The target was a DUF3575 domain-containing protein from an unclassified Alteromonas.

Target sequence: MMKKLTLGLSALICIPCIATADGFDFSLSGGFPFLITPTVSTTHDGIEYYANLKIGLDGGLSLGAEKQYGNHVYGVFIGAVGARKTEFSCFDNDECDFILFEFEEKTTQGIGLSYEYRFNSTRDGWAFRLEGGYGEESRHNEKRFDGNVQIVYHF

Starting minibinder: GEEEEEDEFFDDFDESEVGFFKFNANLLAELSKDDDDGKEIAALVLAFLEFAKNNKNNKKALKEAMATLLAETLAVASR

In silico complex, binder last:
């Protein structure tokens, strides 16, 4: 799958980077398998809607909605759920060939659930985030469960 | 200030917190040595982290820098 799937969303956030009446909120996260994930979000009626670009060994775009209850945030999203490297120790035999010949990370794109724990009951500051879901591997169209973990800083 | 515990813990970008993101950005660059897009994104993140370290008390500037980072990262990823 090529990068062309992100074209529609680039127009959403590139030109009007200036805050609107409600403004946009931003966060930066790092973790595994997505090493860097910038996120833009907006809150409407207590629901946080967000888009992010997960960047790692493979990457992807995600769109989601989540709601905070105390220090806990629960949500749903579509997009990049996880990525797994299929390369491990190869023993120079045919079995390694069919499983480990794909040594590049492959993003699982699909539907997921998110959980975030915020150290403050407000949005800003540090948080831990877990995401898990089900989708298709971007290269082989294999359906699988996947996940990611993040440490988030909300601006 | 007398709220040093909260201030120190909640300080915007301390050097150790910048170090976490800096480590991840450097790892991205190292793992992307065959991919110019990954290296470019890592460089964009590192530049943002340096700006954020020097502007930790200016939330408006940080918000603008994050918007710029997101836009530039998306542009690189969509090339």
């Amino acid at each position: 799958m090529m990068k062309k799937l992100t074209l529609g969303l680039s127009a959403l956030i590139c030109i009007p980077c200036i805050a609107t009446a409600d403004g946009f909120d931003f966060s930066l996260s790092g973790g595994f398998p997505f090493l860097i994930t910038p996120t833009v979000s907006t809150t409407h009626d207590g629901i946080e809607y967000y888009a992010n670009l997960k960047i790692g060994l493979d990457g992807g775009l995600s769109l989601g909605a989540e709601k905070q209850y105390g220090n806990h945030v629960y949500g749903v999203f579509i997009g990049a759920v996880g990525a797994r490297k299929t390369e491990f120790s190869c023993f120079d035999n045919d079995e390694c060939d069919f499983i480990l010949f794909e040594f590049e990370e492959k993003t699982t794109q699909g539907i997921g659930l998110s959980y975030e724990y915020r150290f403050n009951s407000t949005r800003d500051g540090w948080a831990f985030r877990l995401e898990g879901g089900y989708g298709e591997e971007s290269r082989h169209n294999e359906k699988r469960f996947d996940g990611n973990v993040q440490i988030v800083y909300h601006f | 200030g007398e709220e040093e515990e909260e201030d120190e813990f909640f300080d915007d970008f301390d050097e150790s917190e910048v170090g976490f993101f800096k480590f991840n950005a450097n790892l991205l660059a190292e793992l992307s040595k065959d991919d110019d897009d990954g290296k470019e994104i890592a460089a964009l993140v590192l530049a943002f982290l340096e700006f954020a370290k020097n502007n930790k008390n200016n939330k408006k500037a940080l918000k603008e820098a994050m918007a710029t980072l997101l836009a530039e990262t998306l542009a690189v990823a969509s090339r």

All structures and effects here were computed, so every verdict rests on a predicted interface and none on an experiment.

The first mutant was E17A/G38L. Binder E17, in helix 2, lay against target W126, while G38, in helix 3, had no steady partner. It was classified as affinity-enhancing in the prediction and became the current lead. The pose shifted, with A17 still on W126 and L38 reaching target L57. Removing a charge beside an aromatic ring and adding a hydrophobic contact could both have helped.

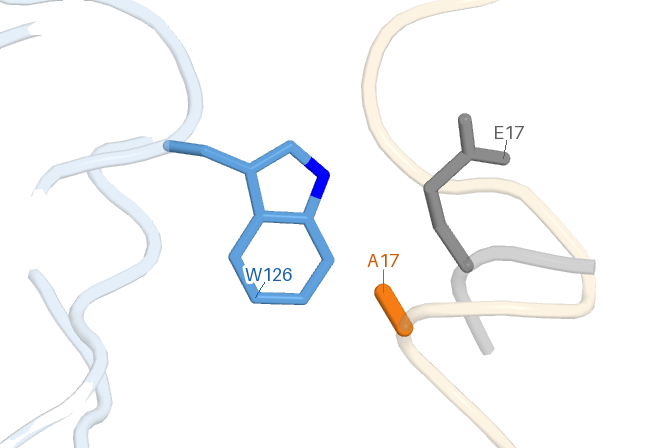
E17A beside target W126, with the old side chain in gray, the new one in orange and target residues in blue. Only one of the repeated predictions is pictured each time, with dashes for its possible hydrogen bonds; the description keeps to bonds found in a majority of the models.

In D12P/K63R, the loop residue D12 had grazed target Y153, and K63, in helix 4, had paired with target D25 and rested on F26. This variant was predicted to bind about as well, so the lead stood. Arginine kept the salt bridge, trading the F26 contact for a hydrogen bond to the target F24 backbone. Binder D14 picked up target W126 and Y153, without net benefit.

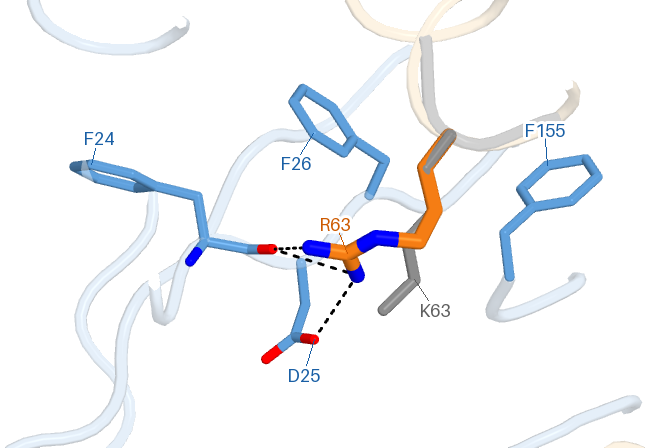
K63R with target F24, D25, F26 and F155.

F21Q/A25E/K63R combined that arginine with two edits in helix 2, where F21 sat among target L28, S29, W126 and Y153, and A25 brushed target I36. Predicted engagement was severely impaired, and the model could not place the binder reliably. Since K63R had been tolerated, the likelier cause was putting polar groups against a greasy surface at 21, 25 or both.

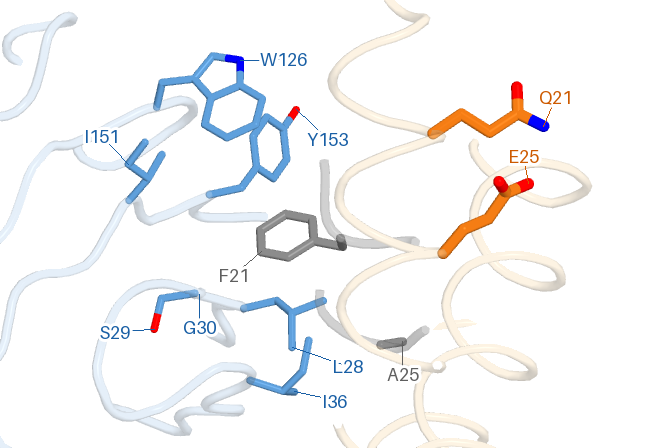
F21Q and A25E, laid onto the earlier pose, near target L28, I36, W126 and Y153.

F20A/A67S changed a helix 2 ring lying on target G30, W126 and I151, and a helix 4 alanine on target F26. The computed effect on binding was strongly negative. S67 still met F26, but A20 held nothing, the pose moved and binder T73 lost target I55. Glycine leaves room for a ring to lie close to a strand, and a methyl probably could not fill that space.

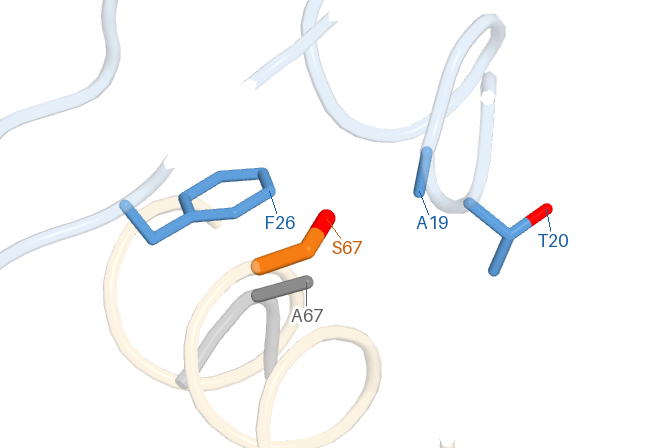
A67S with target A19, T20 and F26.

L31Y/A77L altered L31, which touched target L57 from helix 2, and A77, which had no steady contact in helix 4. The modelled complex was about as tight as the current lead's, and neither edit was kept. Y31 stayed on L57 and L77 found no partner, so the extra bulk apparently added nothing.

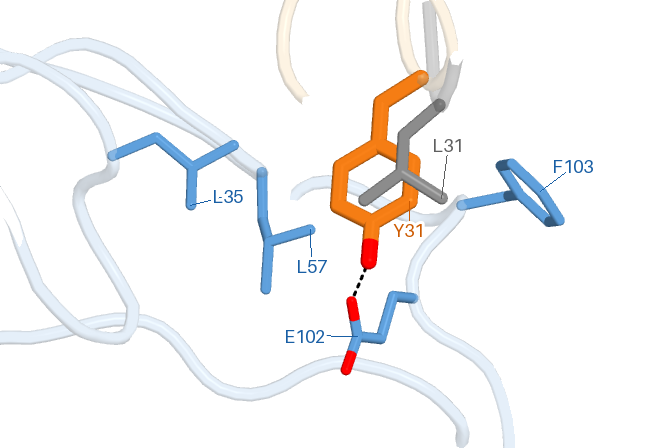
L31Y with target L35, L57, E102 and F103.

Next came D14P/N24Q/L62R. The loop residue D14 had no stable contact, N24 in helix 2 touched target L35 and I36 and hydrogen-bonded to the L35 backbone, and L62 in helix 4 skimmed target F155. The prediction classed this mutant as affinity-enhancing, making it the current lead. Q24 bonded to the backbones of both target G31 and L35 while packing on G30 and I36, presumably thanks to its extra methylene. P14 settled on target Y153 and R62 on F155, so any of the three may have contributed.

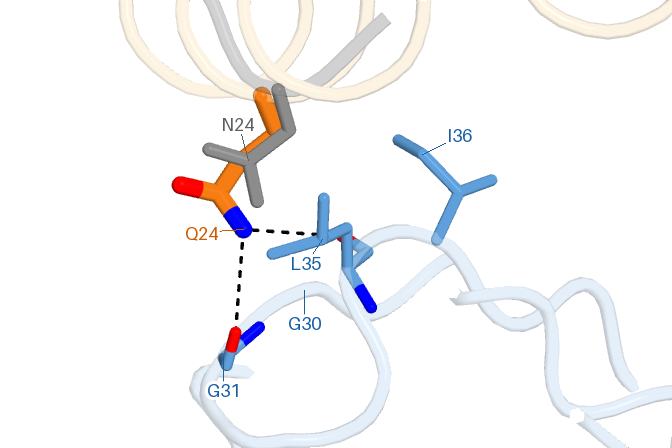
N24Q with target G30, G31, L35 and I36.

In S16A/L70M/A77Q, S16 in helix 2 had brushed target W126, L70 in helix 4 had covered target P38 and V40, and A77 had skimmed L53. The variant was predicted to bind worse. A16 and Q77 remained marginal. M70 spread over target P38, T39, N52 and L53 but left V40, and binder F21 lost W126, which may have outweighed the wider reach.

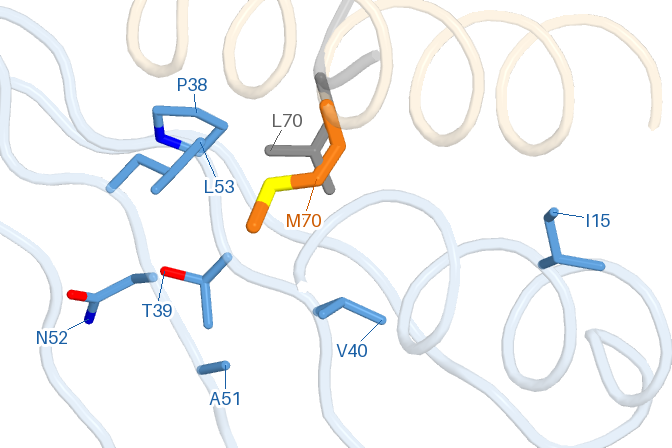
L70M with target P38, T39, V40, N52 and L53.

F21Y/L28E edited F21 on its aromatic patch and binder L28, in helix 2, which rested on target L35, I55 and G56. With these edits, engagement was expected to be badly impaired. Y21 hydrogen-bonded to the backbones of target L28, I151 and Y153, but no longer packed on W126 or Y153, and the pose shifted. E28 kept the same neighbours, probably paying to bury a carboxylate among them.

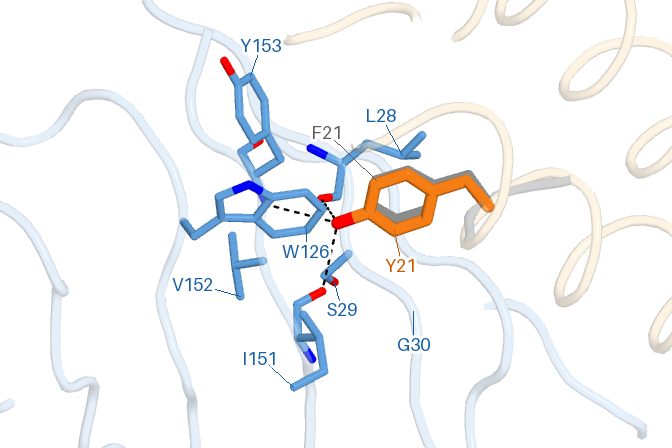
F21Y with target L28, S29, W126, I151 and Y153.

F21Y/F48Y added hydroxyls to F21 and to F48, which packed from helix 3 on target L28 and F155. The predicted effect was sharply negative, and no trustworthy pose emerged. Either hydroxyl might have been costly to strip of water in such nonpolar surroundings.

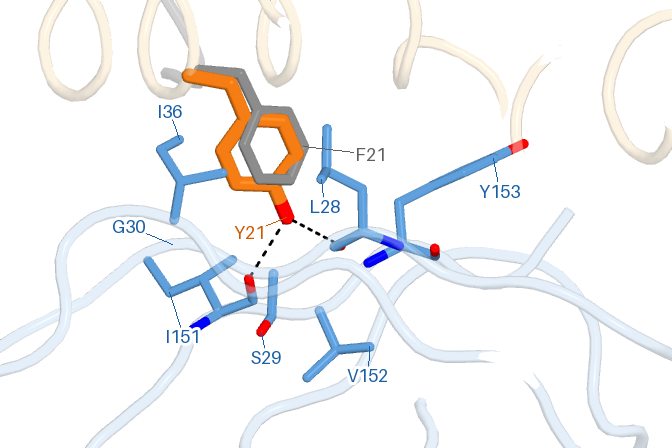
F21Y with target L28, S29, G30, I151 and Y153.

In A25Y/I41M, A25 had been at the edge of target I36, and I41, in helix 3, on target I55. The modelled complex was far looser than the current lead's. Y25 gained nothing and M41 let go of I55, while binder L38 lost target L57 and binder T73 lost L53. A compact, branched side chain at 41 may have helped seat this side of the binder.

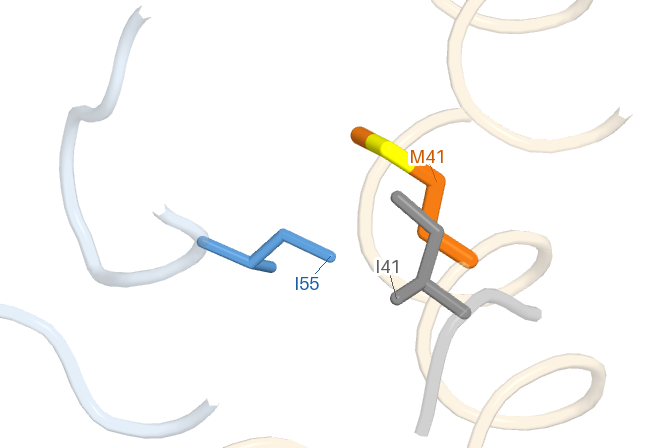
I41M beside target I55.

F13I/P14Y/F48W changed the loop, where F13 covered target Y153 and F155 and P14 touched Y153, along with F48 on target L28 and F155. It was classified as strongly affinity-reducing in the prediction. Y14 took over the partners of F13, I13 only grazed target W126, and W48 additionally reached target F26. Binder F21, L28 and M66 each lost a contact, suggesting that the larger rings displaced existing packing.

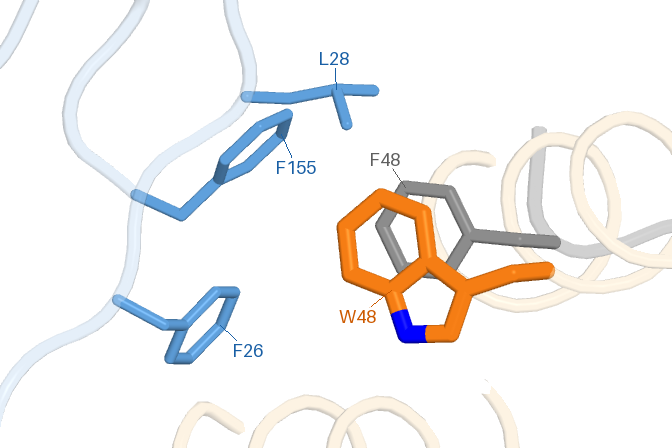
F48W with target F26, L28 and F155.

F20R/V76R replaced the ring on target G30, W126 and I151, and a helix 4 valine with no steady contact. This variant was predicted to bind much worse. R20 retained only W126, and R76 found no partner. Like alanine, arginine left G30 and I151, pointing to a need for a flat hydrophobic group at 20.

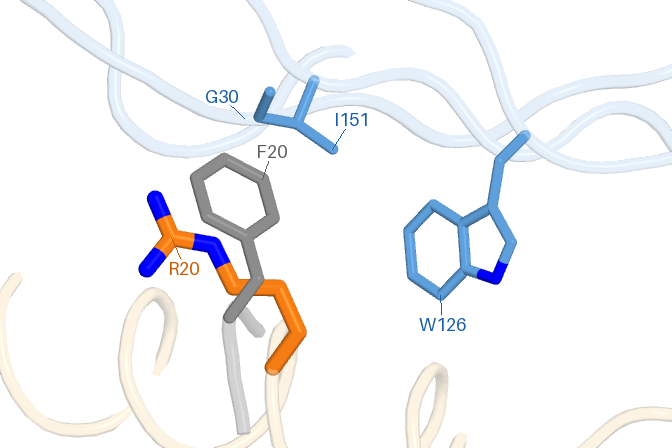
F20R with target G30, W126 and I151.

In K63Y/L70M, K63 had hydrogen-bonded to the target F24 backbone and lain on F26, with L70 on target P38 and V40. Predicted engagement was impaired. Y63 hydrogen-bonded to target D25 and touched F26 and F155, and M70 broadened its footprint. However, binder M66 lost target L28 and, as in the earlier methionine mutant, F21 lost W126, so local gains may have cost packing elsewhere.

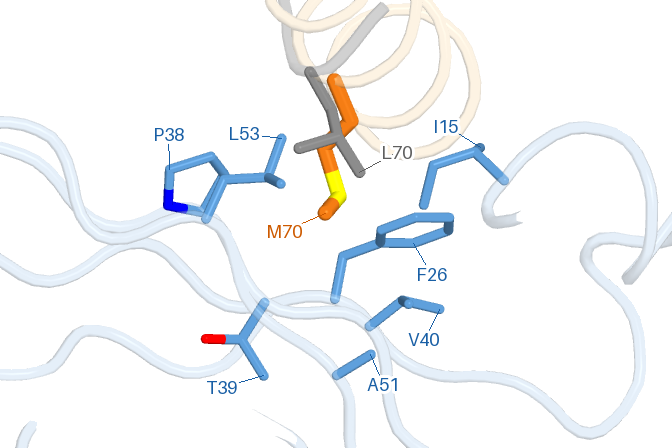
L70M with target F26, P38, T39, V40 and L53.

S32P/I41V changed S32, which skimmed target L57 from helix 2, and I41 on target I55. The computed effect was neutral, and the lead was retained. V41 held I55, consistent with a preference for branching, while P32 had no steady contact. Binder L31 and K33 gained contacts as L27 and L38 lost theirs, apparently an even trade.

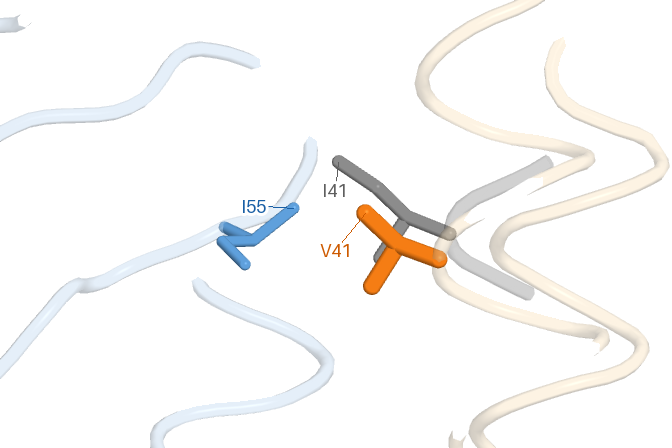
I41V beside target I55.

S32G/L70Y revisited S32, beside target L57, and L70, on P38 and V40. The complex was predicted to be tighter, and this mutant became the current lead. G32 remained peripheral, but Y70 covered target F26, P38, T39, V40, A51 and L53 and hydrogen-bonded to the A51 backbone. Binder T73 also gained P38. A rigid ring with an anchored hydroxyl plausibly suited these strands better than flexible methionine, though the glycine may have contributed.

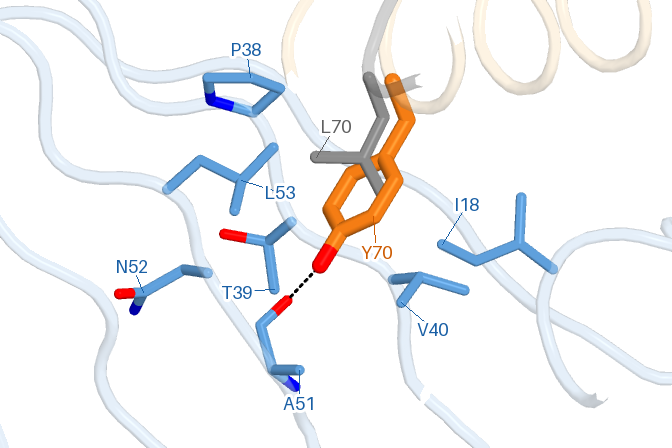
L70Y with target P38, T39, V40, A51 and L53.

M66L/T73Q flanked that tyrosine in helix 4. M66 had spanned target F26, S27, L28, P38 and F155, and T73 had met P38, L53 and I55. The prediction classed it as strongly affinity-reducing. L66 lost target L28 and P38, and Q73 kept only I55. Binder K63 lost its salt bridge, and Y70 its packing on target F26 and A51. Shorter reach at 66 or a longer polar group at 73 probably unseated the helix.

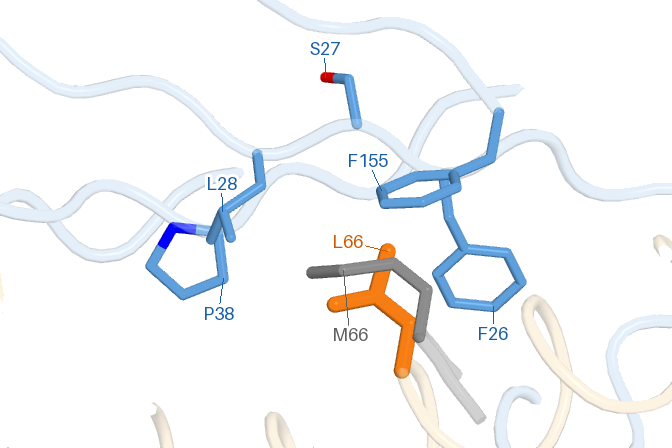
M66L with target F26, S27, L28, P38 and F155.

A17L/Y70F enlarged the alanine on target W126 and removed the hydroxyl bonded to target A51. The variant was predicted to bind worse. F70 lost that bond and the F26 contact. L17 moved to target Y153, while binder F21 lost W126 and Q24 lost G30. Both the missing anchor and crowding at 17 were plausible causes.

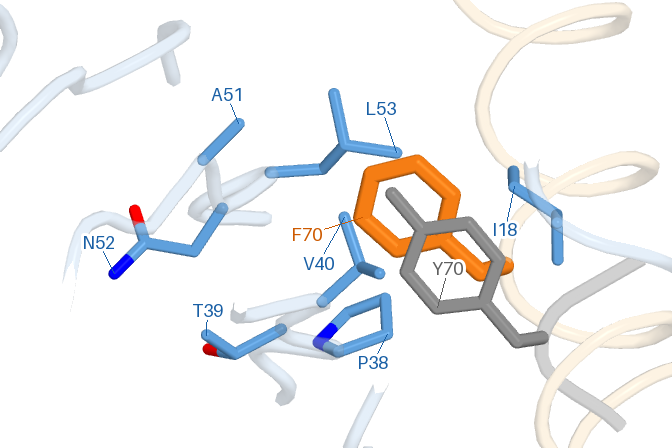
Y70F with target P38, T39, V40, A51 and L53.

In F21W/L38M, F21 had sat on target L28, S29, W126 and Y153, and binder L38 on target L57. Engagement was expected to be heavily impaired. W21 kept those partners and added V152, so its contacts alone did not explain the drop. M38 only grazed target G56 and L57, and binder Q24 lost G30, perhaps because the indole propped the helix away.

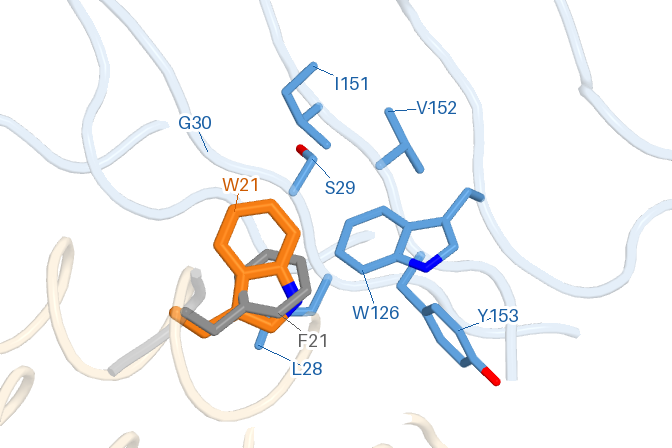
F21W with target L28, S29, W126, V152 and Y153.

D12E/L28Y changed D12, at the fringe of target Y153, and binder L28, on target L35, I55 and G56. The predicted effect was strongly negative. E12 stayed marginal, while Y28 added target I36 and hydrogen bonds to the I55 and G56 backbones. Binder Y70 lost its packing on A51, but the contacts offered little explanation for so large a fall.

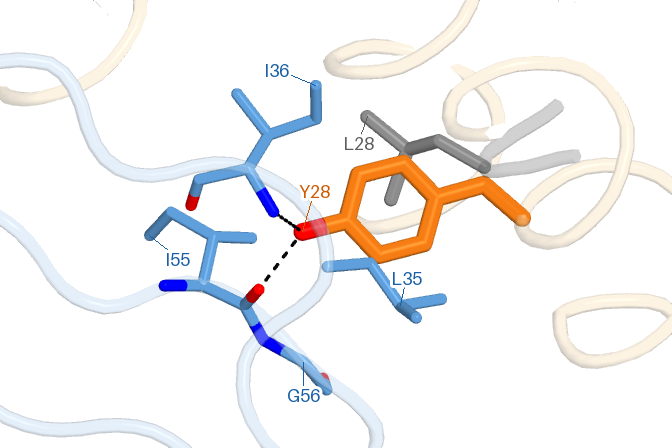
L28Y with target L35, I36, I55 and G56.

The best design was the S32G/L70Y mutant, which carried D14P/E17A/N24Q/S32G/G38L/L62R/L70Y in all. It was predicted to bind far better than the starting design, with a confidently modelled interface.

Final sequence: GEEEEEDEFFDDFPESAVGFFKFQANLLAELGKDDDDLKEIAALVLAFLEFAKNNKNNKKARKEAMATLYAETLAVASR

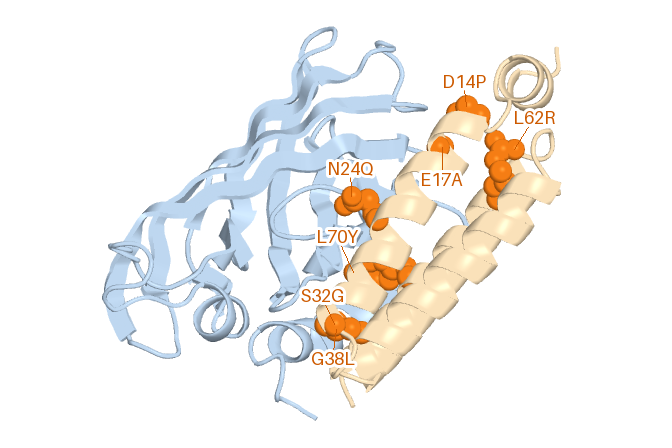
The final complex, with the target in pale blue, the binder in pale orange and side chains that differ from the start as orange spheres.

The predictions favored a closely fitted hydrophobic face, although edits always came in groups, so single-position preferences remain inferences. Binder phenylalanines at 13, 20, 21 and 48 covered the target surface formed by L28, G30, W126, I151, Y153 and F155, with small A17 and P14 alongside. Leucines at 28 and 38 and isoleucine or valine at 41 suited target I55 to L57. In helix 4, the model favored the reach of M66, a compact T73 and a lysine or arginine at 63 near target D25. Polar groups looked most useful where they met target backbone while preserving packing, as with Q24 at G31 and L35, and Y70 at A51.

The predictions argued against replacing F20 or F21, even with another aromatic at 21, against charge or extra bulk at binder 28, and against methionine at 38, 41 or 70. Extra contacts alone did not mean better predicted binding, particularly when the surrounding packing gave way.